# Substitutions in a minibinder against a ficolin-1-like protein

The target, a ficolin-1-like protein (possibly a single domain) from Dendronephthya gigantea: MDTNGKGWIVFMKNDGKNAAIFNQDWATYQNGFGDLNSNHFWLGNEFLHQITKFIPHELHVDIQEAGVADKYAFYSSFQVSDENDGYRLTFDTSSYQGDAGDKLTNHNNMRFTAKDKDLDTYSGNCGQSYGYVAWWYYSCWAALPTRIPPRWTNDLDFIQLKIRPMSP

The starting 82-residue minibinder: ARIKELLEAISAFLEELRRSRRRGGGRPRWSRRVEEILEQMKRFLKALESSKSPRSEQIADIVADAYEEQLEEYYEELLRRA

Binder helices 2 and 3 lie across a largely hydrophobic site. The target contributes a helical face (F47, Q50, I51) followed by F54 and I55, a loop from G32 to L36, the stretch from K6 to I9, and a tail from R164 to P168.

All structures and binding outcomes here are in silico predictions, not measurements. Each mutant is compared with the template, the best design so far. Substitutions always refer to the binder.

## 1. A47F

Binder A47, in helix 2, touches target Q50. Phenylalanine here is expected to enhance affinity. The ring keeps that contact and reaches target E46 and F47, probably covering surface that a methyl group leaves exposed. This mutant becomes the template.

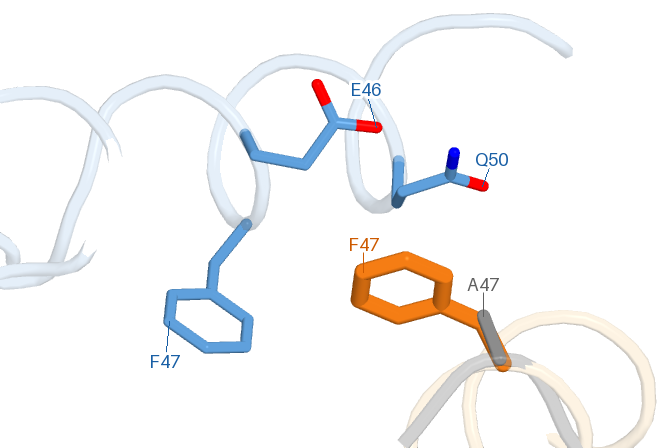
A47F beside target E46, F47 and Q50, with the old side chain gray, the new one orange and target residues blue. Only one of the repeated predictions is pictured each time, with dashes for its possible hydrogen bonds; the description keeps to bonds found in a majority of the models.

## 2. Q40R+F44Q+L48G+R55K

Binder Q40 hydrogen-bonds to the target's I51 backbone, F44 and L48 lie against its helical face, and R55 hydrogen-bonds to the backbone of target N31, G32 and L43. The mutant is far less likely to bind, by the model. No reliable pose emerges. Losing hydrophobic side chains and the guanidinium group together could explain this, but their effects cannot be separated.

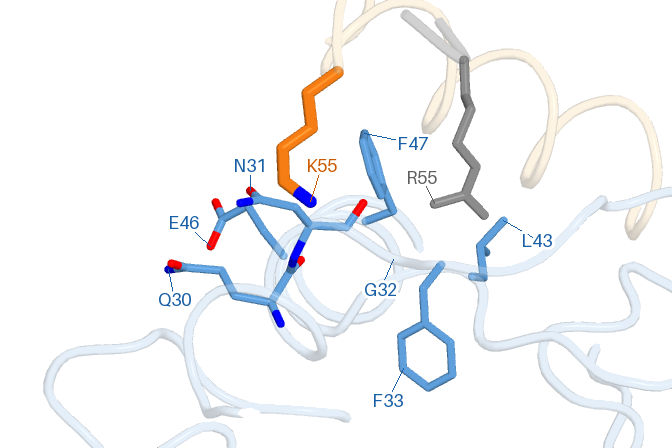
R55K, laid onto the template's pose, near target N31, G32, F33 and L43.

## 3. I59V+Q70V

In helix 3, I59 contacts target L43 and F47, and Q70 rests on target P165. Predicted affinity rises, and both valines are carried forward. V59 retains target F47, while V70 touches target G7 as well as P165. A compact nonpolar group may suit that glycine and proline surface, though either substitution could be responsible.

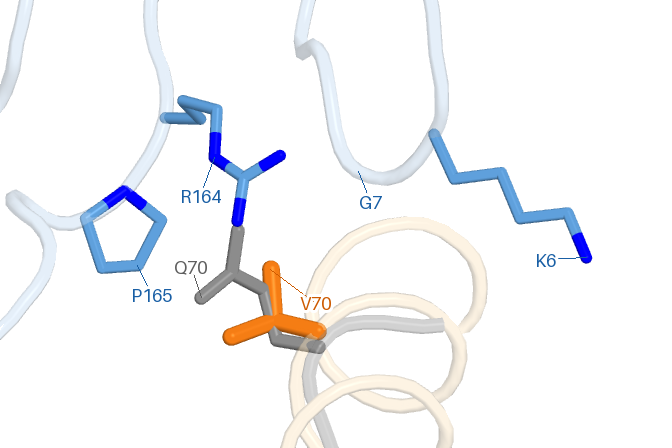
Q70V among target K6, G7, R164 and P165.

## 4. R43E+S51K

Binder R43 leans on target F54, while S51 has no stable partner. This pair is expected to reduce affinity and is dropped. E43 still meets target F54 and K51 reaches target F47, but binder I37 loses target P165. These contacts offer no clear explanation.

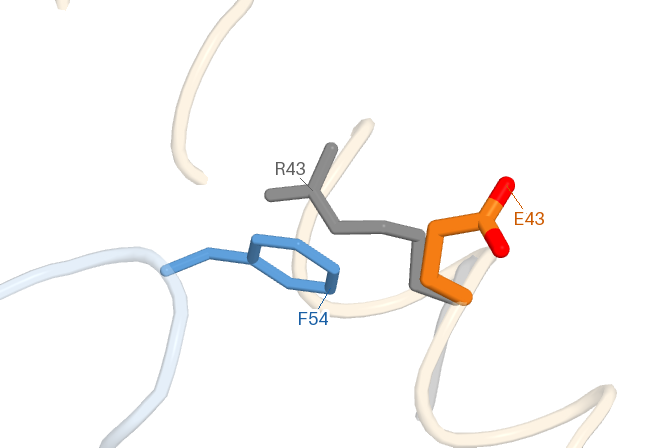
R43E next to target F54.

## 5. E39R+Q40G+S51K+A66V

Binder E39 and S51 make no lasting contact, Q40 hydrogen-bonds to the backbone of target Q50 and I51, and A66 sits on target G7 and I9. By the model, this mutant is more likely to bind, and it becomes the template.

V66 adds target W8, and binder V34 and I37 settle against target P168. G40 only grazes the target, and R39 and K51 stay free. Better filling by valine is a plausible but unisolated cause; the Q40 hydrogen bonds appear dispensable.

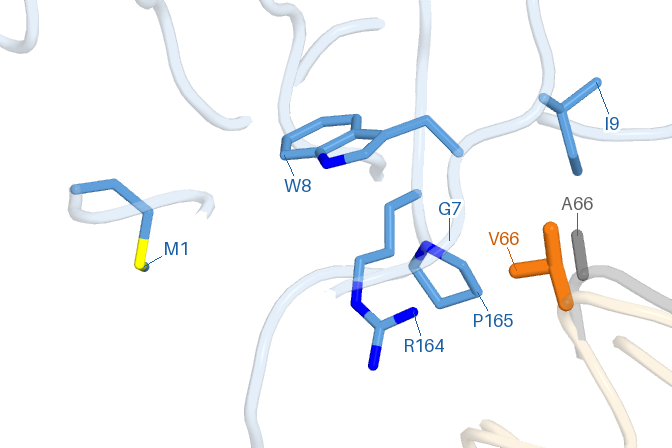
A66V against target G7, W8 and I9.

## 6. E36N+M41T

Binder E36 has no regular partner, whereas M41 packs against target P165. Predicted affinity falls sharply. N36 remains free, T41 only brushes target I55, and binder I62 and V63 lose target L36 and I9, respectively. Threonine may be too short and polar to replace methionine, although E36N could contribute.

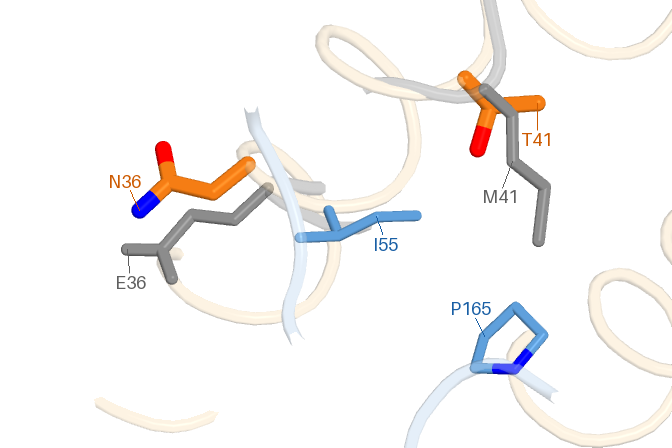
M41T+E36N, with target I55 and P165.

## 7. E77V

E77, late in binder helix 3, does not engage the target. Valine is expected to leave affinity about the same, so the template stays. It makes no contact either, which probably explains the tolerance.

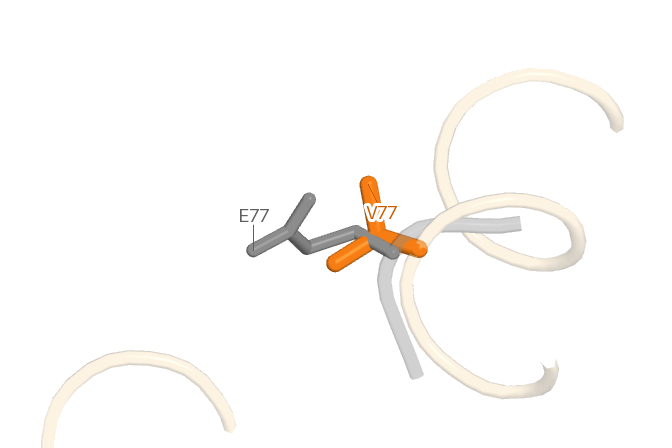
E77V, with no target residue close enough to draw.

## 8. E69D

Binder E69 touches target K6, hydrogen-bonds to the G7 backbone and forms a salt bridge with R164. The mutant is about as likely to bind, by the model, and is not adopted. The shorter aspartate keeps only the hydrogen bond, suggesting that this salt bridge is not essential.

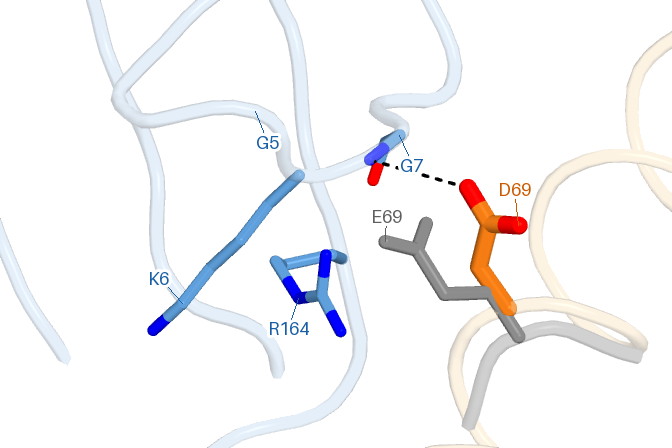
E69D near target K6, G7 and R164.

## 9. I37L+S56A

Binder I37 contacts target I55 and P168, and S56 touches target F47. Predicted affinity is essentially unchanged, as is the template. L37 keeps target P168, A56 keeps target F47, and binder M41 picks up target I55, perhaps compensating for the contact leucine gives up.

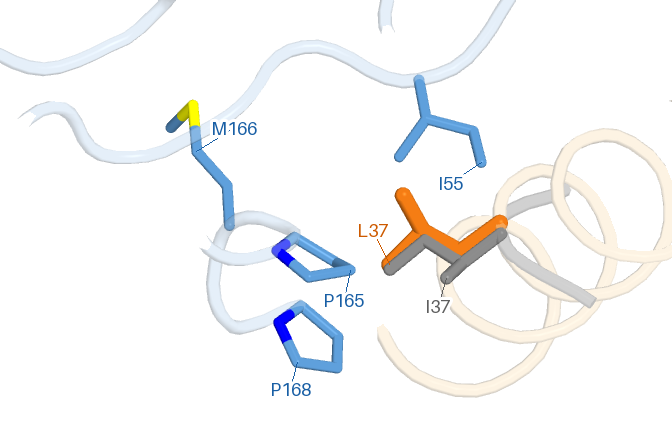
I37L near target I55, P165 and P168.

## 10. E8R

E8 lies in binder helix 1, away from the interface. The charge reversal has no appreciable effect on expected affinity and is not kept. Arginine is likewise out of the target's reach.

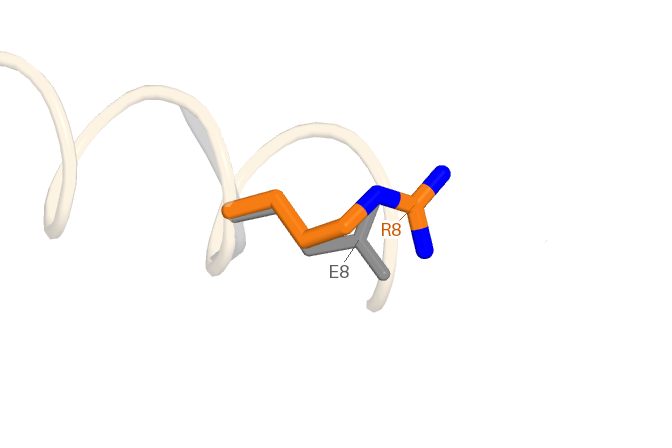
E8R, with no target residue in drawing range.

## 11. R43E

The substitution at binder R43, which rests on target F54, now comes alone. Modelled affinity holds level, and the template stands. Glutamate preserves the contact, so charge seems unimportant here. Mutant 4's decline may have depended on the pairing or on its earlier template.

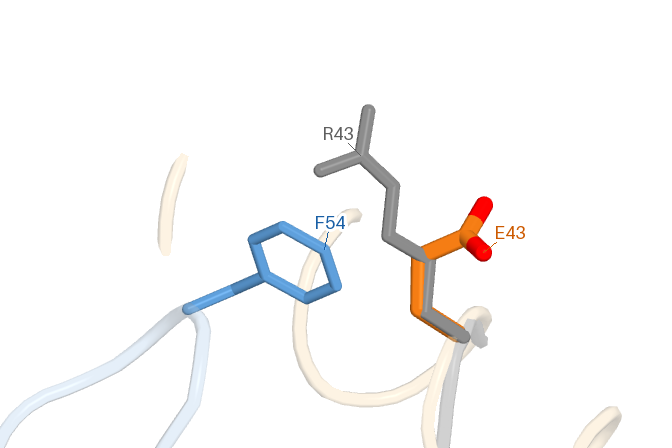
R43E alongside target F54.

## 12. S31A+E49K

Neither S31 nor E49, both in binder helix 2, has a consistent target partner. The model finds binding about equally likely, and neither substitution is retained. The new side chains also stay clear of the target.

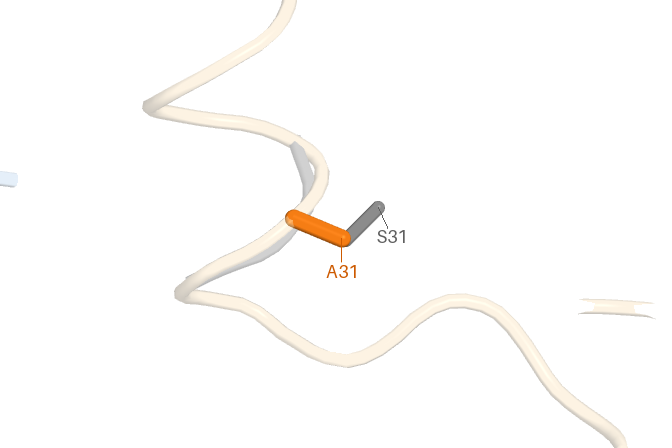
S31A, with no target residue near enough to show.

## 13. M41R

Binder M41, the contact for target P165, now changes on its own. Arginine is expected to reduce affinity greatly. It finds no stable partner, binder V34 and I37 leave target P168, and I62 leaves target L36. Together with the threonine mutant, this suggests that a nonpolar side chain of sufficient reach helps seat the helices.

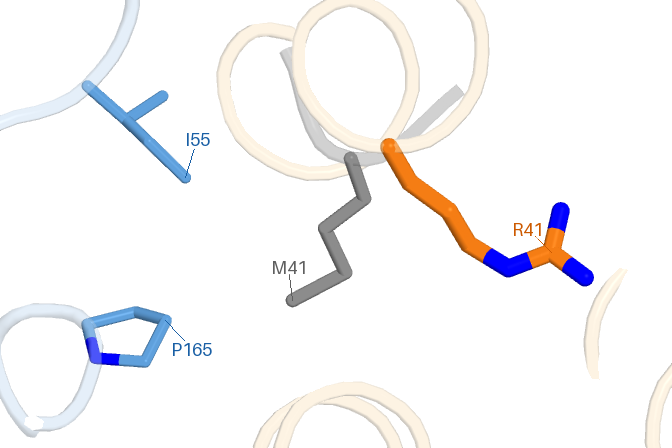
M41R near target I55 and P165.

## 14. F44I+R55L+Y67F+E73L

Binder F44 packs on target Q50 and I51, and R55 now hydrogen-bonds to the backbone of target F33, G34, W42 and L43. Binder Y67 skims the surface, and E73 pairs with target R164. This mutant is much less likely to bind, by the model.

The pose shifts. I44 trades target I51 for F47, while F67 and L73 make no steady contact. L55 still lies against the loop but cannot supply arginine's hydrogen bonds, a likely cost that these substitutions do not isolate.

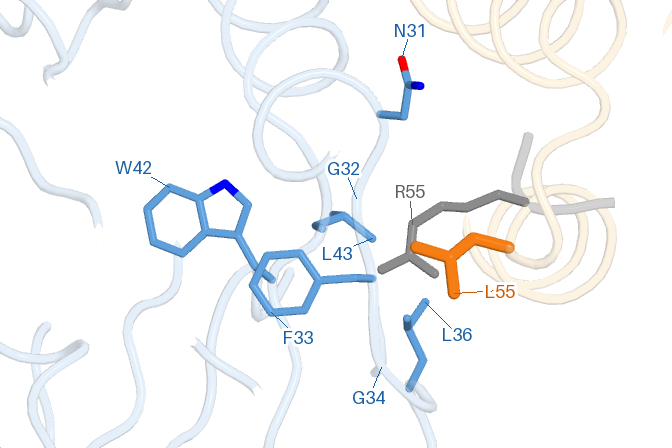
R55L by target G32, F33, G34, W42 and L43.

## 15. F47M+Q58W

Binder F47 covers target F47 and Q50, and Q58 touches target L36. Expected affinity drops. W58 spreads over target D35, L36 and N37, but M47 retains only target Q50. The lost contact between aromatic rings may outweigh the added surface, or the tryptophan may itself fit poorly.

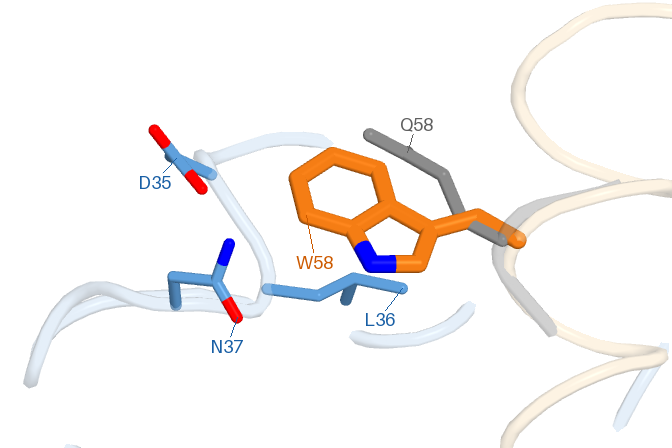
Q58W over target D35, L36 and N37.

## 16. G40D+R43E+F47I+Q58E

Binder G40 and R43 sit by target F54, binder F47 is on the helical face, and Q58 meets target L36. The model predicts a large loss of affinity. I47 hardly reaches target Q50, E43 loosens from F54, and E58 stays on L36. D40 presses a carboxylate against hydrophobic target F54 and I55. That burial and the missing ring are both plausible causes, since R43E alone is neutral.

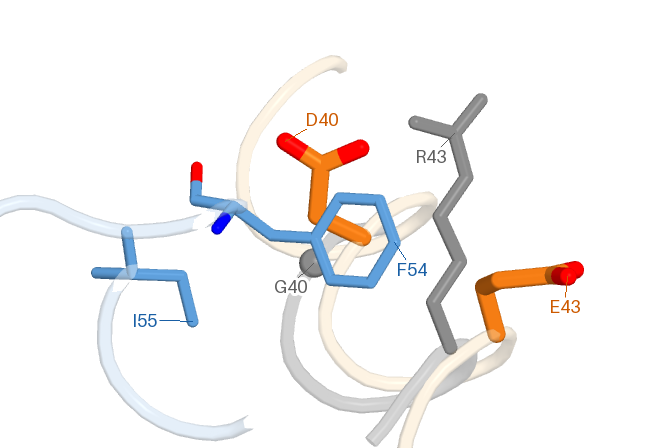
G40D+R43E beside target F54 and I55.

## 17. I37W+Q58V

Binder I37 touches target I55 and P168, and Q58 lies on target L36. Binding is predicted to be about as likely as before, so the template remains. W37 extends to target P56, M166 and S167, and V58 keeps L36. However, binder V59 and I62 lose target L43 and L36, so gains at one end may be offset at the other.

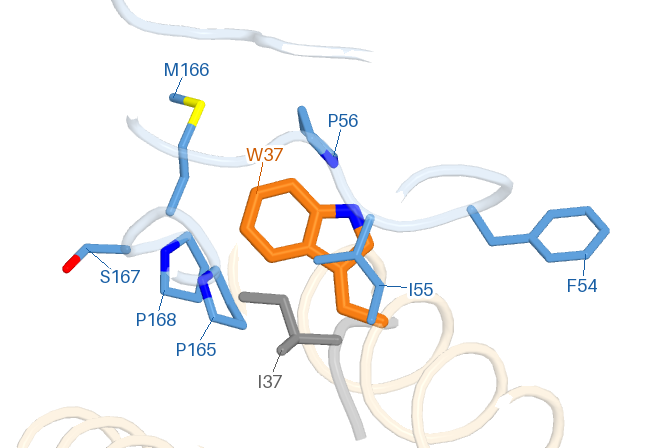
W37 of the I37W substitution, with target I55, P56, M166, S167 and P168.

## 18. E69Q

Binder E69, which engages target K6, G7 and R164, becomes an amide of similar size. This is expected to reduce affinity substantially. Q69 touches target G7 without the hydrogen bond, the salt bridge is gone, and binder W30, V34 and I37 lose target P168. Since aspartate is tolerated, what probably matters is the negative charge, the backbone hydrogen bond, or both.

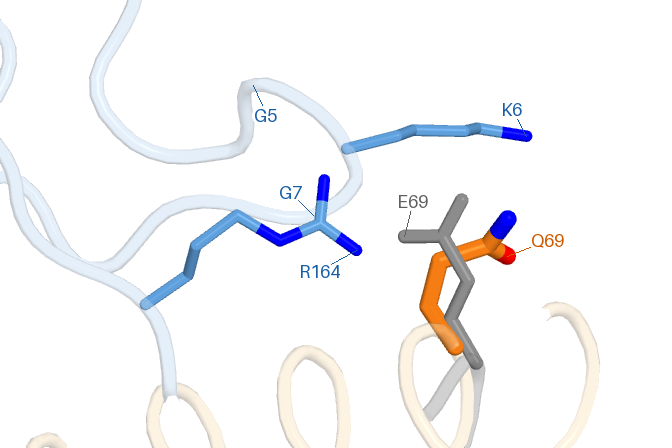
E69Q near target K6, G7 and R164.

## The final design

The best design is mutant 5, carrying E39R+Q40G+A47F+S51K+I59V+A66V+Q70V. Its interface is confidently modelled, and it is predicted to be far more likely to bind than the starting design.

Its sequence: ARIKELLEAISAFLEELRRSRRRGGGRPRWSRRVEEILRGMKRFLKFLESKKSPRSEQVADIVADVYEEVLEEYYEELLRRA

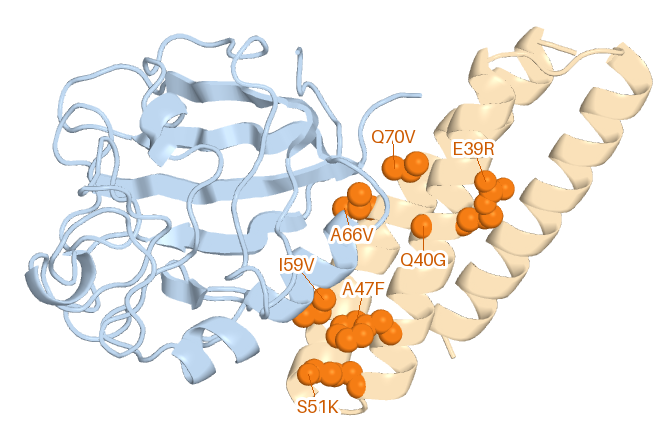
The final complex, with the target pale blue, the binder pale orange and side chains that differ from the start as orange spheres.

## What this target wants

The predictions favor hydrophobic coverage by both helices. In helix 2, single substitutions support phenylalanine at 47, against target F47 and Q50, and methionine at 41, against target P165. Binder F44 and L48 complete the helical face, while W30, V34 and I37 gather around target P168. In helix 3, compact aliphatic residues at 59, 62, 63 and 66 cover target L43, L36 and I9.

The favored polar anchors are a carboxylate at binder 69, by target G7, and probably arginine at 55, bonding to the target backbone, although R55 is never changed alone.

The model argues against arginine at binder 41 and glutamine at 69. Less certainly, it disfavors threonine at 41, losing the ring at 47, and aspartate at 40. Binder positions 8, 31, 43, 49 and 77 appear tolerant, and bulkier residues that add contacts at 37 or 58 bring no predicted gain in the combinations tried.